# Nanobody swaps against a TonB family protein

The target is a TonB family protein from Sedimenticola selenatireducens.

Target sequence: MRNLYVTQLLKHIEQFKNYPLPARKRNIEGQVKVSFSLSASGILSGLQVTGGHALLNKATQRALERALPLPPSQVPVEWPIQVSFYLKYSLSM

Starting nanobody, numbered sequentially along the chain: EVQLQASGGGLVQPGGSLRLSCAASGIVSRILLTSWYRQAPGKQREVVATIFRGGILYYQDSVEGRFTISRDMAKNTVYLQMNSLKPEDTAVYFCNALVRSGGITEYWGQGTQVTVSS

Predicted complex (target, then binder):
Amino acid sequence: MRNLYVTQLLKHIEQFKNYPLPARKRNIEGQVKVSFSLSASGILSGLQVTGGHALLNKATQRALERALPLPPSQVPVEWPIQVSFYLKYSLSM
Amino acid sequence: EVQLQASGGGLVQPGGSLRLSCAASGIVSRILLTSWYRQAPGKQREVVATIFRGGILYYQDSVEGRFTISRDMAKNTVYLQMNSLKPEDTAVYFCNALVRSGGITEYWGQGTQVTVSS
């Protein structure tokens, strides 16, 4: 079964994705790997934002910062939660 | 209503590759995310990879680096490229979509068998 809370977190985070204009102007595409541990109090630790072009990595870190605070869990979960995903930047419509 | 048609399964040797396809039809503009699940005999169905409308990609730890989820927006199709296949990847694979239509509704496609055997 899929972890419902992680799905909620990822849906929330993607709302803050913003393709940086300098990368868009240079047709820079790619994906950025994000990982962190999330505590019951909402604190992120061990944040890693890697794998993409520098402009995309920085934009992804900014998106995470704007997404704080992350929504609380509506279901019982074991804390802390390890979260890992990719954010893909593509110029297609 | 959304309909999902999964295809692309088959028999391959360890180390081989397969690409699964999940073609969506109906009110596809309301799909929030599409996932591939798999179920091996005697085991619970588990999520393998997910692609979100906004471009977030999620992978189960055991497949990260080997599997790639992607989509073709023009064909309303989500793909799972499976490389470096192992016997433990043997399962029936299902695609699944979460759809917003007032609330959130889940839709399942038919399964497609993947068998990895020497």

All structures and outcomes here were computed, with each effect judged by comparing predicted interfaces, and none was measured.

## Phenylalanine in place of Leu32, glutamine in place of Phe52

This mutant of the nanobody's CDR1 and CDR2 was expected to be a far weaker binder than the starting design. Leu32 had only grazed the target's Lys11, but Phe52 had lain against Thr7, Leu10, Lys11 and Glu14 on a target helix. The mutant could not be placed reliably. Losing a broad, nonpolar ring to a polar amide was a plausible cause, though the paired swap prevented a firm assignment.

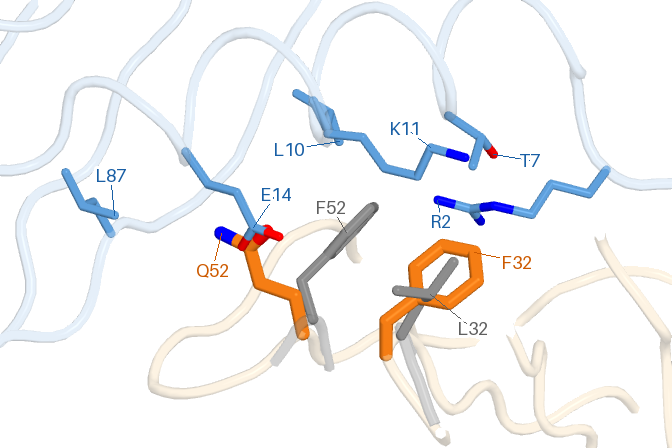
Phe32 and Gln52 laid onto the earlier pose near target Thr7, Leu10, Lys11 and Glu14, with old side chains gray, new ones orange and target residues blue. These views use one predicted model apiece and draw its polar contacts as dashes; some don't hold up in repeat predictions, and the text doesn't count them.

## Tryptophan in place of Ile56, glutamate in place of Leu57

Predicted affinity decreased sharply with these CDR2 swaps. Ile56 had nestled against the target's Leu10, Glu14 and Phe85, where helix meets strand. Leu57 had made a backbone hydrogen bond to target Tyr86 while resting against Tyr86 and Lys88. No dependable pose emerged, perhaps because tryptophan was too bulky or glutamate gave up leucine's nonpolar contact.

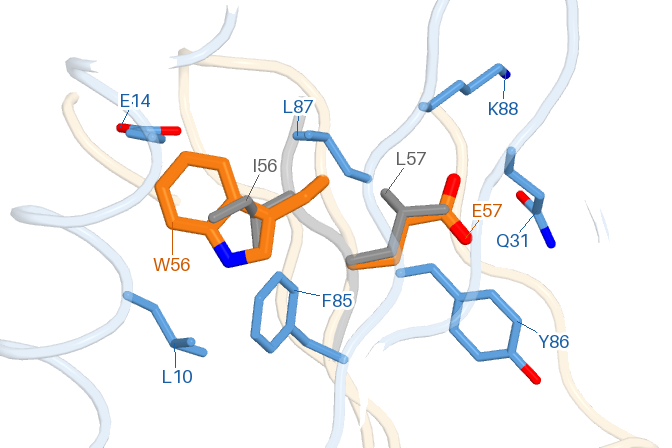
Trp56 and Glu57 laid onto the earlier pose near target Leu10, Phe85, Tyr86 and Lys88.

## Glutamate in place of Leu57, tryptophan in place of Tyr59

Computed binding went far down for this CDR2 pair, and the mutant's position on the target was uncertain. Leu57 and Tyr59 had both leaned on the target's Tyr86. Glutamate might in principle have paired with the target's nearby Lys88, but neither mutant carrying it showed any sign of a benefit.

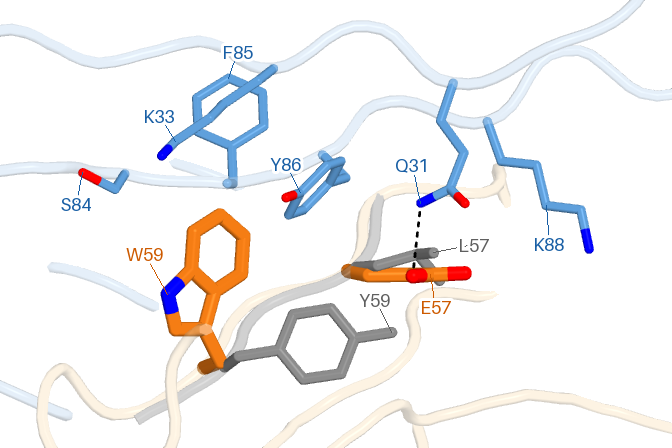
Glu57 and Trp59 with target Lys33, Tyr86 and Lys88.

## Asparagine in place of Leu57, arginine in place of Tyr59

These swaps at the same CDR2 positions were predicted to be very harmful. A small amide and a flexible cation replaced side chains that had covered the target's Tyr86, and again no trustworthy complex formed. The Tyr86 ring probably favored nonpolar company, although position 57 was never changed alone. The starting nanobody remained the best design so far.

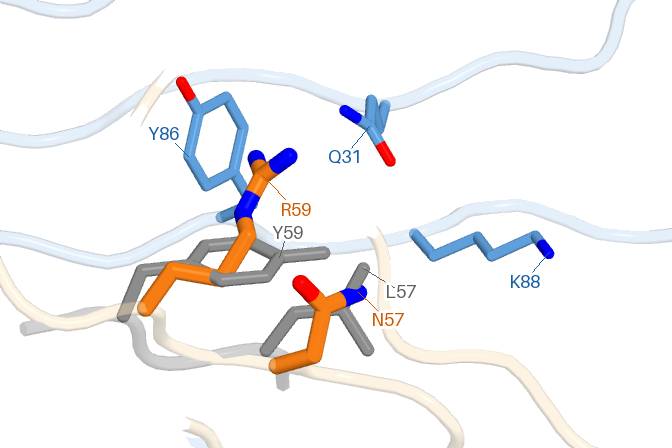
Asn57 and Arg59 laid onto the earlier pose near target Gln31, Tyr86 and Lys88.

## Isoleucine in place of Thr34, glutamate in place of Asn96

With these swaps in CDR1 and CDR3, predicted affinity increased. Neither original residue had touched the target consistently, and Ile34 did not either. Glu96, however, formed a salt bridge with Arg2, in a loop at the start of the target chain. That charge pairing was the likelier explanation, though an indirect effect of Ile34 could not be excluded. Both swaps were carried forward.

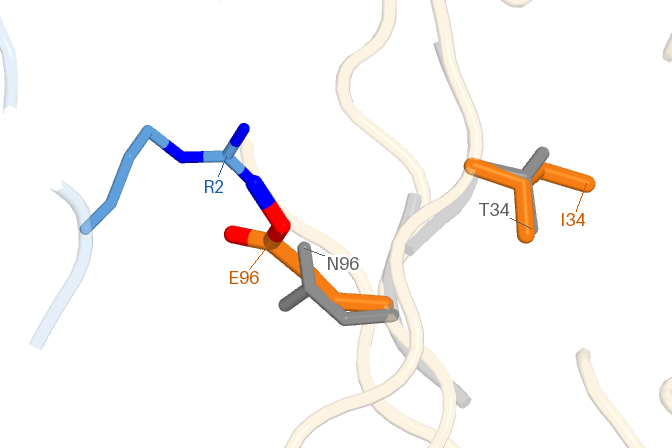
Ile34 and Glu96 with target Arg2.

## Glutamate in place of Leu98

Computed binding went up with this single CDR3 swap. Leu98 had made no lasting contact, whereas Glu98 lay along the target's Arg2 and formed salt bridges with both Arg2 and Lys11. The nanobody's Glu106 also paired with Arg2, and its Arg100 no longer sat close to the like-charged Lys11. An acid evidently suited this positive patch, and the mutant became the best design so far.

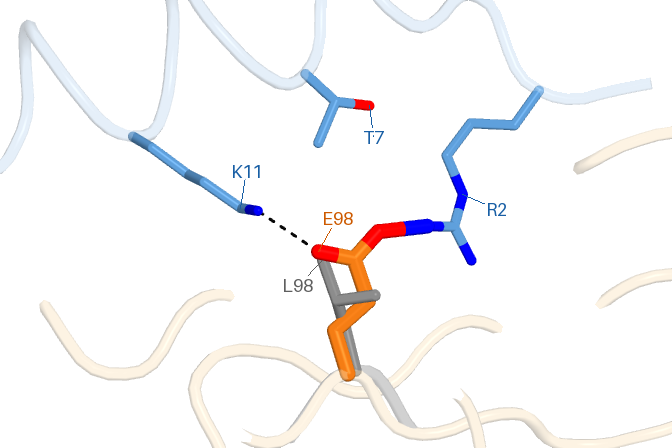
Glu98 with target Arg2, Thr7 and Lys11.

## Lysine in place of Arg53, leucine in place of Tyr58

This CDR2 mutant was expected to be a stronger binder than the best design so far. Lys53, like the arginine, only brushed the target's Glu14, and Leu58 took over tyrosine's contact with target Leu10. Nearby, the nanobody's Leu57 settled against Lys88, while Ile56 lost touch with Ile13. Leucine was a reasonable partner for nonpolar Leu10, but these small shifts did not clearly explain the gain. Both swaps were kept.

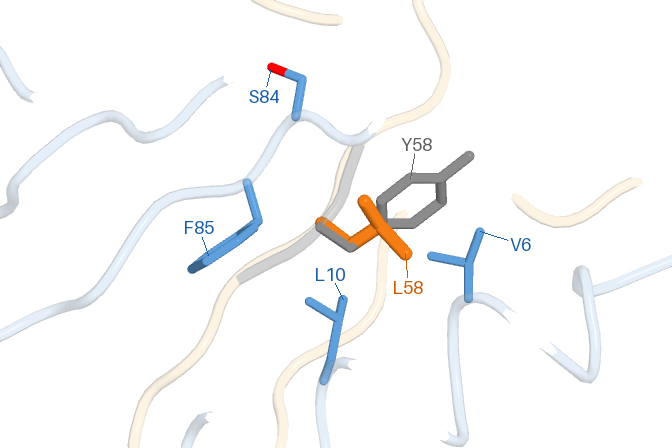
Leu58 with target Val6, Leu10, Ser84 and Phe85.

## Isoleucine in place of Leu33, isoleucine in place of Phe52

Predicted affinity decreased greatly with this CDR1 and CDR2 pair. Ile33 pressed on the target's Thr7 and Lys11, which leucine had only skimmed. Ile52, however, kept just Leu10 from the helix face that phenylalanine had covered. The salt bridge from nanobody Glu98 to Lys11 disappeared, as did the contacts of Leu57 with Lys88 and of framework Met73 with target Met93. Hydrophobicity alone seemed insufficient at position 52, where the ring's breadth probably mattered.

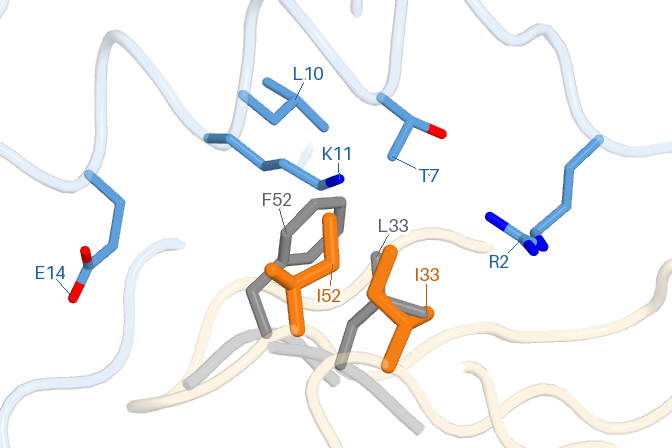
Ile33 and Ile52 with target Thr7, Leu10, Lys11 and Glu14.

## Glutamate in place of Leu33, asparagine in place of Gly55

The mutant carrying these CDR1 and CDR2 swaps was expected to be a much weaker binder. Leu33 had lightly touched the target's Arg2, Thr7 and Lys11, and Gly55 had hydrogen-bonded backbone to backbone with target Lys88. With no reliable pose, the cause stayed open. Asparagine may have disturbed the loop, or another acid may have fitted poorly despite the positive charges nearby.

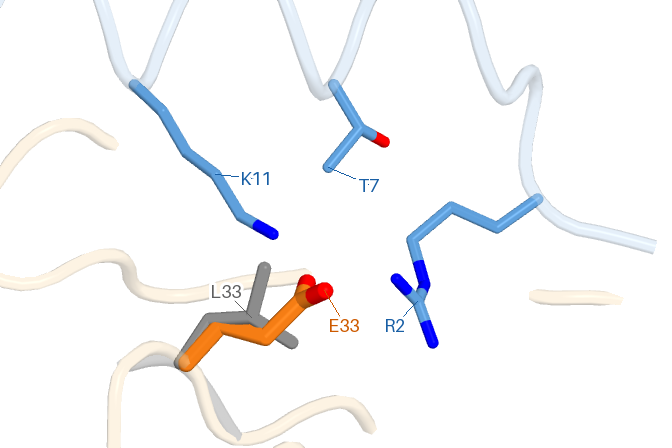
Glu33 laid onto the earlier pose near target Arg2, Thr7 and Lys11.

## Phenylalanine in place of Ile56

On its own, this CDR2 swap was predicted to be strongly harmful. Phe56 retained isoleucine's contacts with the target's Leu10, Glu14 and Phe85 and also reached Ile13 and Leu87. The nanobody's Leu58 picked up Val6, while Leu57 lost Lys88. Wider contact thus brought no advantage. The ring may have overfilled the space between helix and strand and nudged the loop, a reading that also fitted the earlier tryptophan mutant.

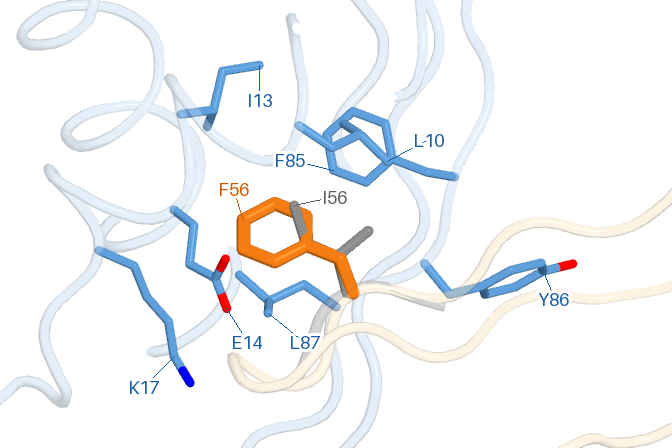
Phe56 with target Leu10, Ile13, Glu14, Phe85 and Leu87.

## Proline in place of Phe52, serine in place of Tyr59

Computed binding went down steeply after these CDR2 swaps, and the nanobody adopted a different pose. Phe52 had covered the helix around the target's Leu10, but Pro52 lay against target Glu65 and Leu68 instead. Ser59 found no stable partner to replace Tyr86. Removing both rings probably left too little to hold the original arrangement, and proline may also have distorted the backbone.

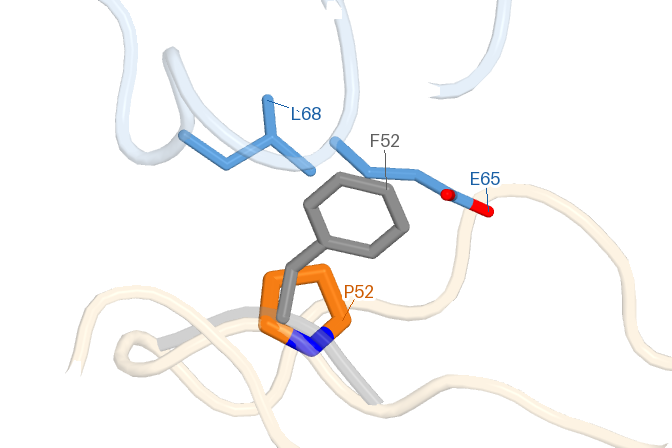
Pro52 with target Glu65 and Leu68, the old binder laid onto the new pose.

## Tyrosine in place of Gly54, aspartate in place of Glu96

A large decrease in predicted affinity followed these swaps in CDR2 and CDR3. Tyr54 preserved glycine's backbone hydrogen bonds to the target's Glu14 and Lys17 and added side-chain contact with Glu14. Asp96 still formed the salt bridge to Arg2. The contacts therefore did not account for the loss. Backbone strain at position 54 and the shorter reach of aspartate were both possible.

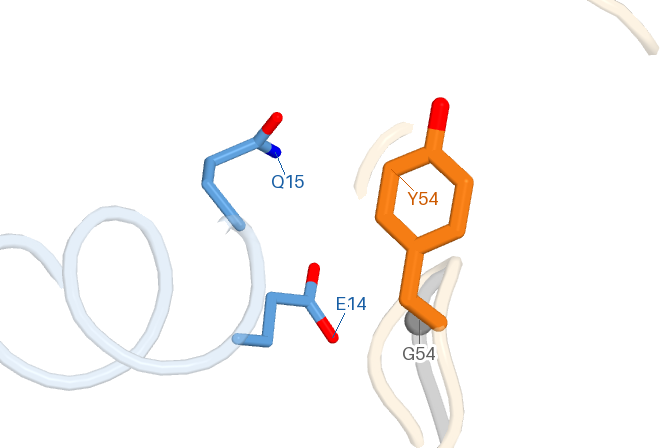
Tyr54 with target Glu14 and Gln15.

## Methionine in place of Phe52, alanine in place of Gly55

This CDR2 pair was predicted to be very harmful, and the complex could not be modelled with any certainty. Methionine stayed nonpolar but lacked the flat ring that had spanned the target helix from Thr7 to Glu14. Alanine added a methyl group where glycine's backbone had bonded to target Lys88. Either change could have been responsible.

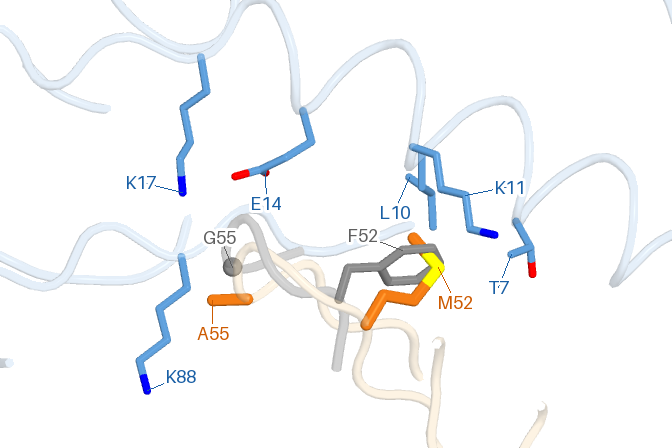
Met52 and Ala55 with target Thr7, Leu10, Lys11, Glu14 and Lys88.

## Tyrosine in place of Gly55, isoleucine in place of Leu57

Computed binding went down by a wide margin for this CDR2 mutant. The backbone hydrogen bonds to the target's Lys88 and Tyr86 survived, and Tyr55 gained contact with target Met93. Ile57, though, lost leucine's side-chain contacts with Tyr86 and Lys88. Position 57 may have needed leucine's shape as well as its hydrophobicity, or the loop may have depended on glycine's flexibility at 55.

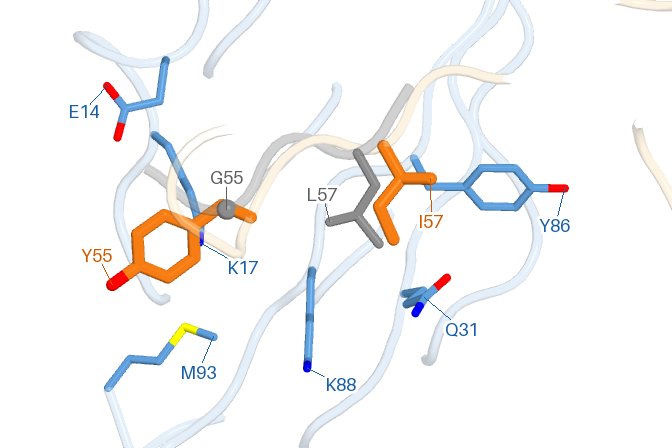
Tyr55 and Ile57 with target Tyr86, Lys88 and Met93.

## Alanine in place of Ser35, isoleucine in place of Gly54

These CDR1 and CDR2 swaps were expected to give a far weaker binder. Without serine's hydroxyl, Ala35 lost the hydrogen bond to the target's Arg2 and scarcely reached it. Ile54 kept its backbone bonds and lay against target Glu14, Gln15 and Lys17. The backbones of nanobody Lys53 and Gly55 gained bonds to Glu14, and Ile56 regained Ile13. These additions apparently could not offset the missing Arg2 bond, or a strain from replacing glycine.

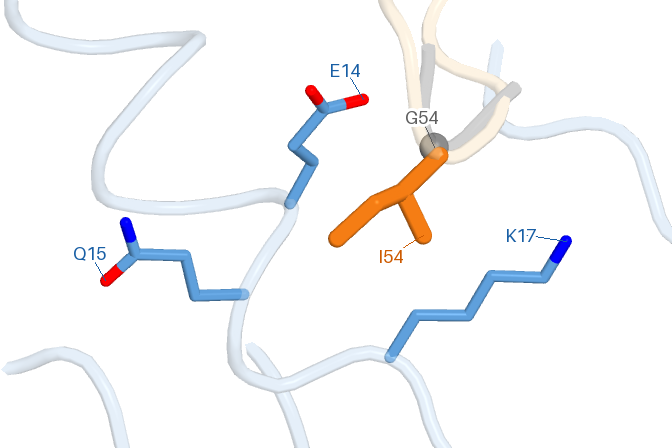
Ile54 with target Glu14, Gln15 and Lys17.

## Tyrosine in place of Ser35, glutamate in place of Gly54

Predicted affinity decreased heavily with this CDR1 and CDR2 pair, for which no convincing pose was found. Tyrosine put a large ring where a small hydroxyl had bonded to the target's Arg2. Glutamate brought negative charge to a position whose backbone had bonded to target Glu14 and Lys17. Crowding, repulsion from Glu14 or the loss of glycine could each have contributed.

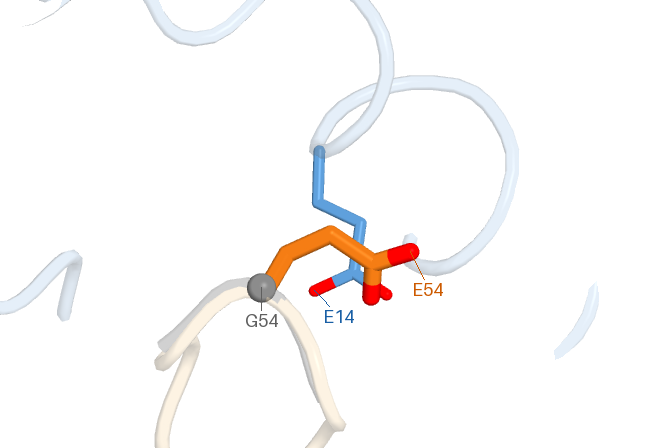
Glu54 laid onto the earlier pose near target Glu14.

## Tyrosine in place of Leu32, arginine in place of Ser35

Together, these CDR1 swaps were predicted to be highly harmful. Tyr32 kept leucine's contact with the target's Lys11 and added a hydrogen bond to Glu14. Arg35 bonded to target Thr7 instead of Arg2. The nanobody also lost the Tyr37 hydrogen bond and the Glu96 salt bridge to Arg2, along with Leu57's contact with Lys88. A long, positive side chain probably disrupted the network around the like-charged Arg2.

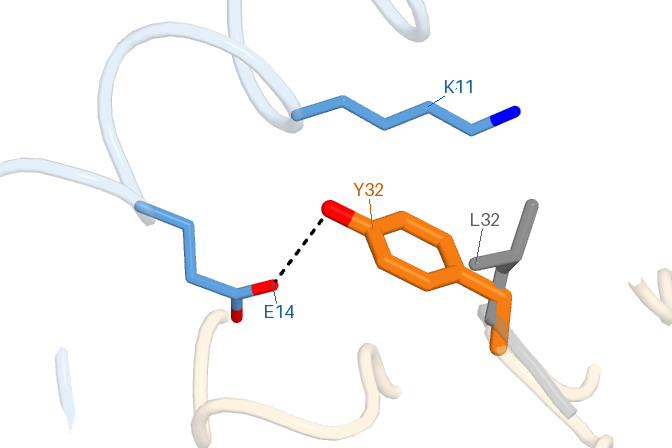
Tyr32 with target Lys11 and Glu14.

## The final design

The best design overall carried isoleucine in place of Thr34, lysine in place of Arg53, leucine in place of Tyr58, and glutamate in place of both Asn96 and Leu98. Its predicted affinity was far higher than the starting nanobody's, and its interface was modelled with confidence.

Final sequence: EVQLQASGGGLVQPGGSLRLSCAASGIVSRILLISWYRQAPGKQREVVATIFKGGILLYQDSVEGRFTISRDMAKNTVYLQMNSLKPEDTAVYFCEAEVRSGGITEYWGQGTQVTVSS

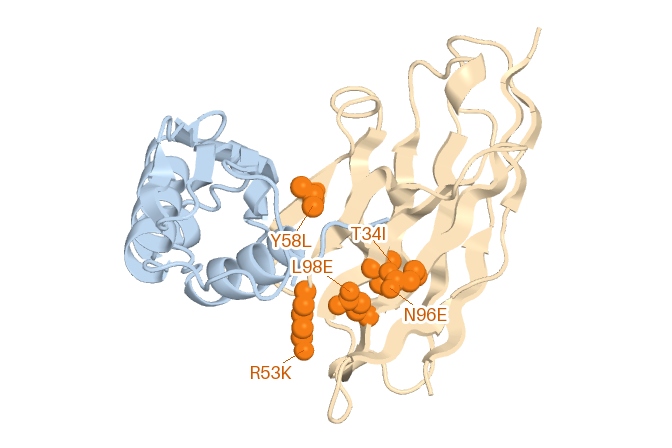
The whole final complex, with the target pale blue, the nanobody pale orange and side chains that differ from the start as orange spheres.

## What this target wants from a binder

The predictions favored a CDR2 that bridged the target's helix and strand. Against the helix, that meant a broad aromatic ring at nanobody position 52, a medium-sized aliphatic residue such as isoleucine at 56, and leucine at 58 beside target Leu10. Along the strand, Leu57 and Tyr59 covered target Tyr86, joined by framework Glu64, which also paired with target Lys33. Glycines at 54 and 55 supplied backbone bonds to target Glu14, Lys17 and Lys88.

The target's positive Arg2 and Lys11 were best met by glutamates at nanobody positions 96 and 98, with the small Ser35 and framework Tyr37 hydrogen-bonding to Arg2. Glu98 was the only predicted gain isolated by a single swap.

The predictions most directly disfavored an aromatic ring at 56. From paired swaps, and so less certainly, they also argued against removing the ring at 52, replacing either glycine, changing Leu57 or Tyr59, and putting bulk or positive charge at 35. Extra contacts often came with weaker predicted binding, so they were a poor guide on their own.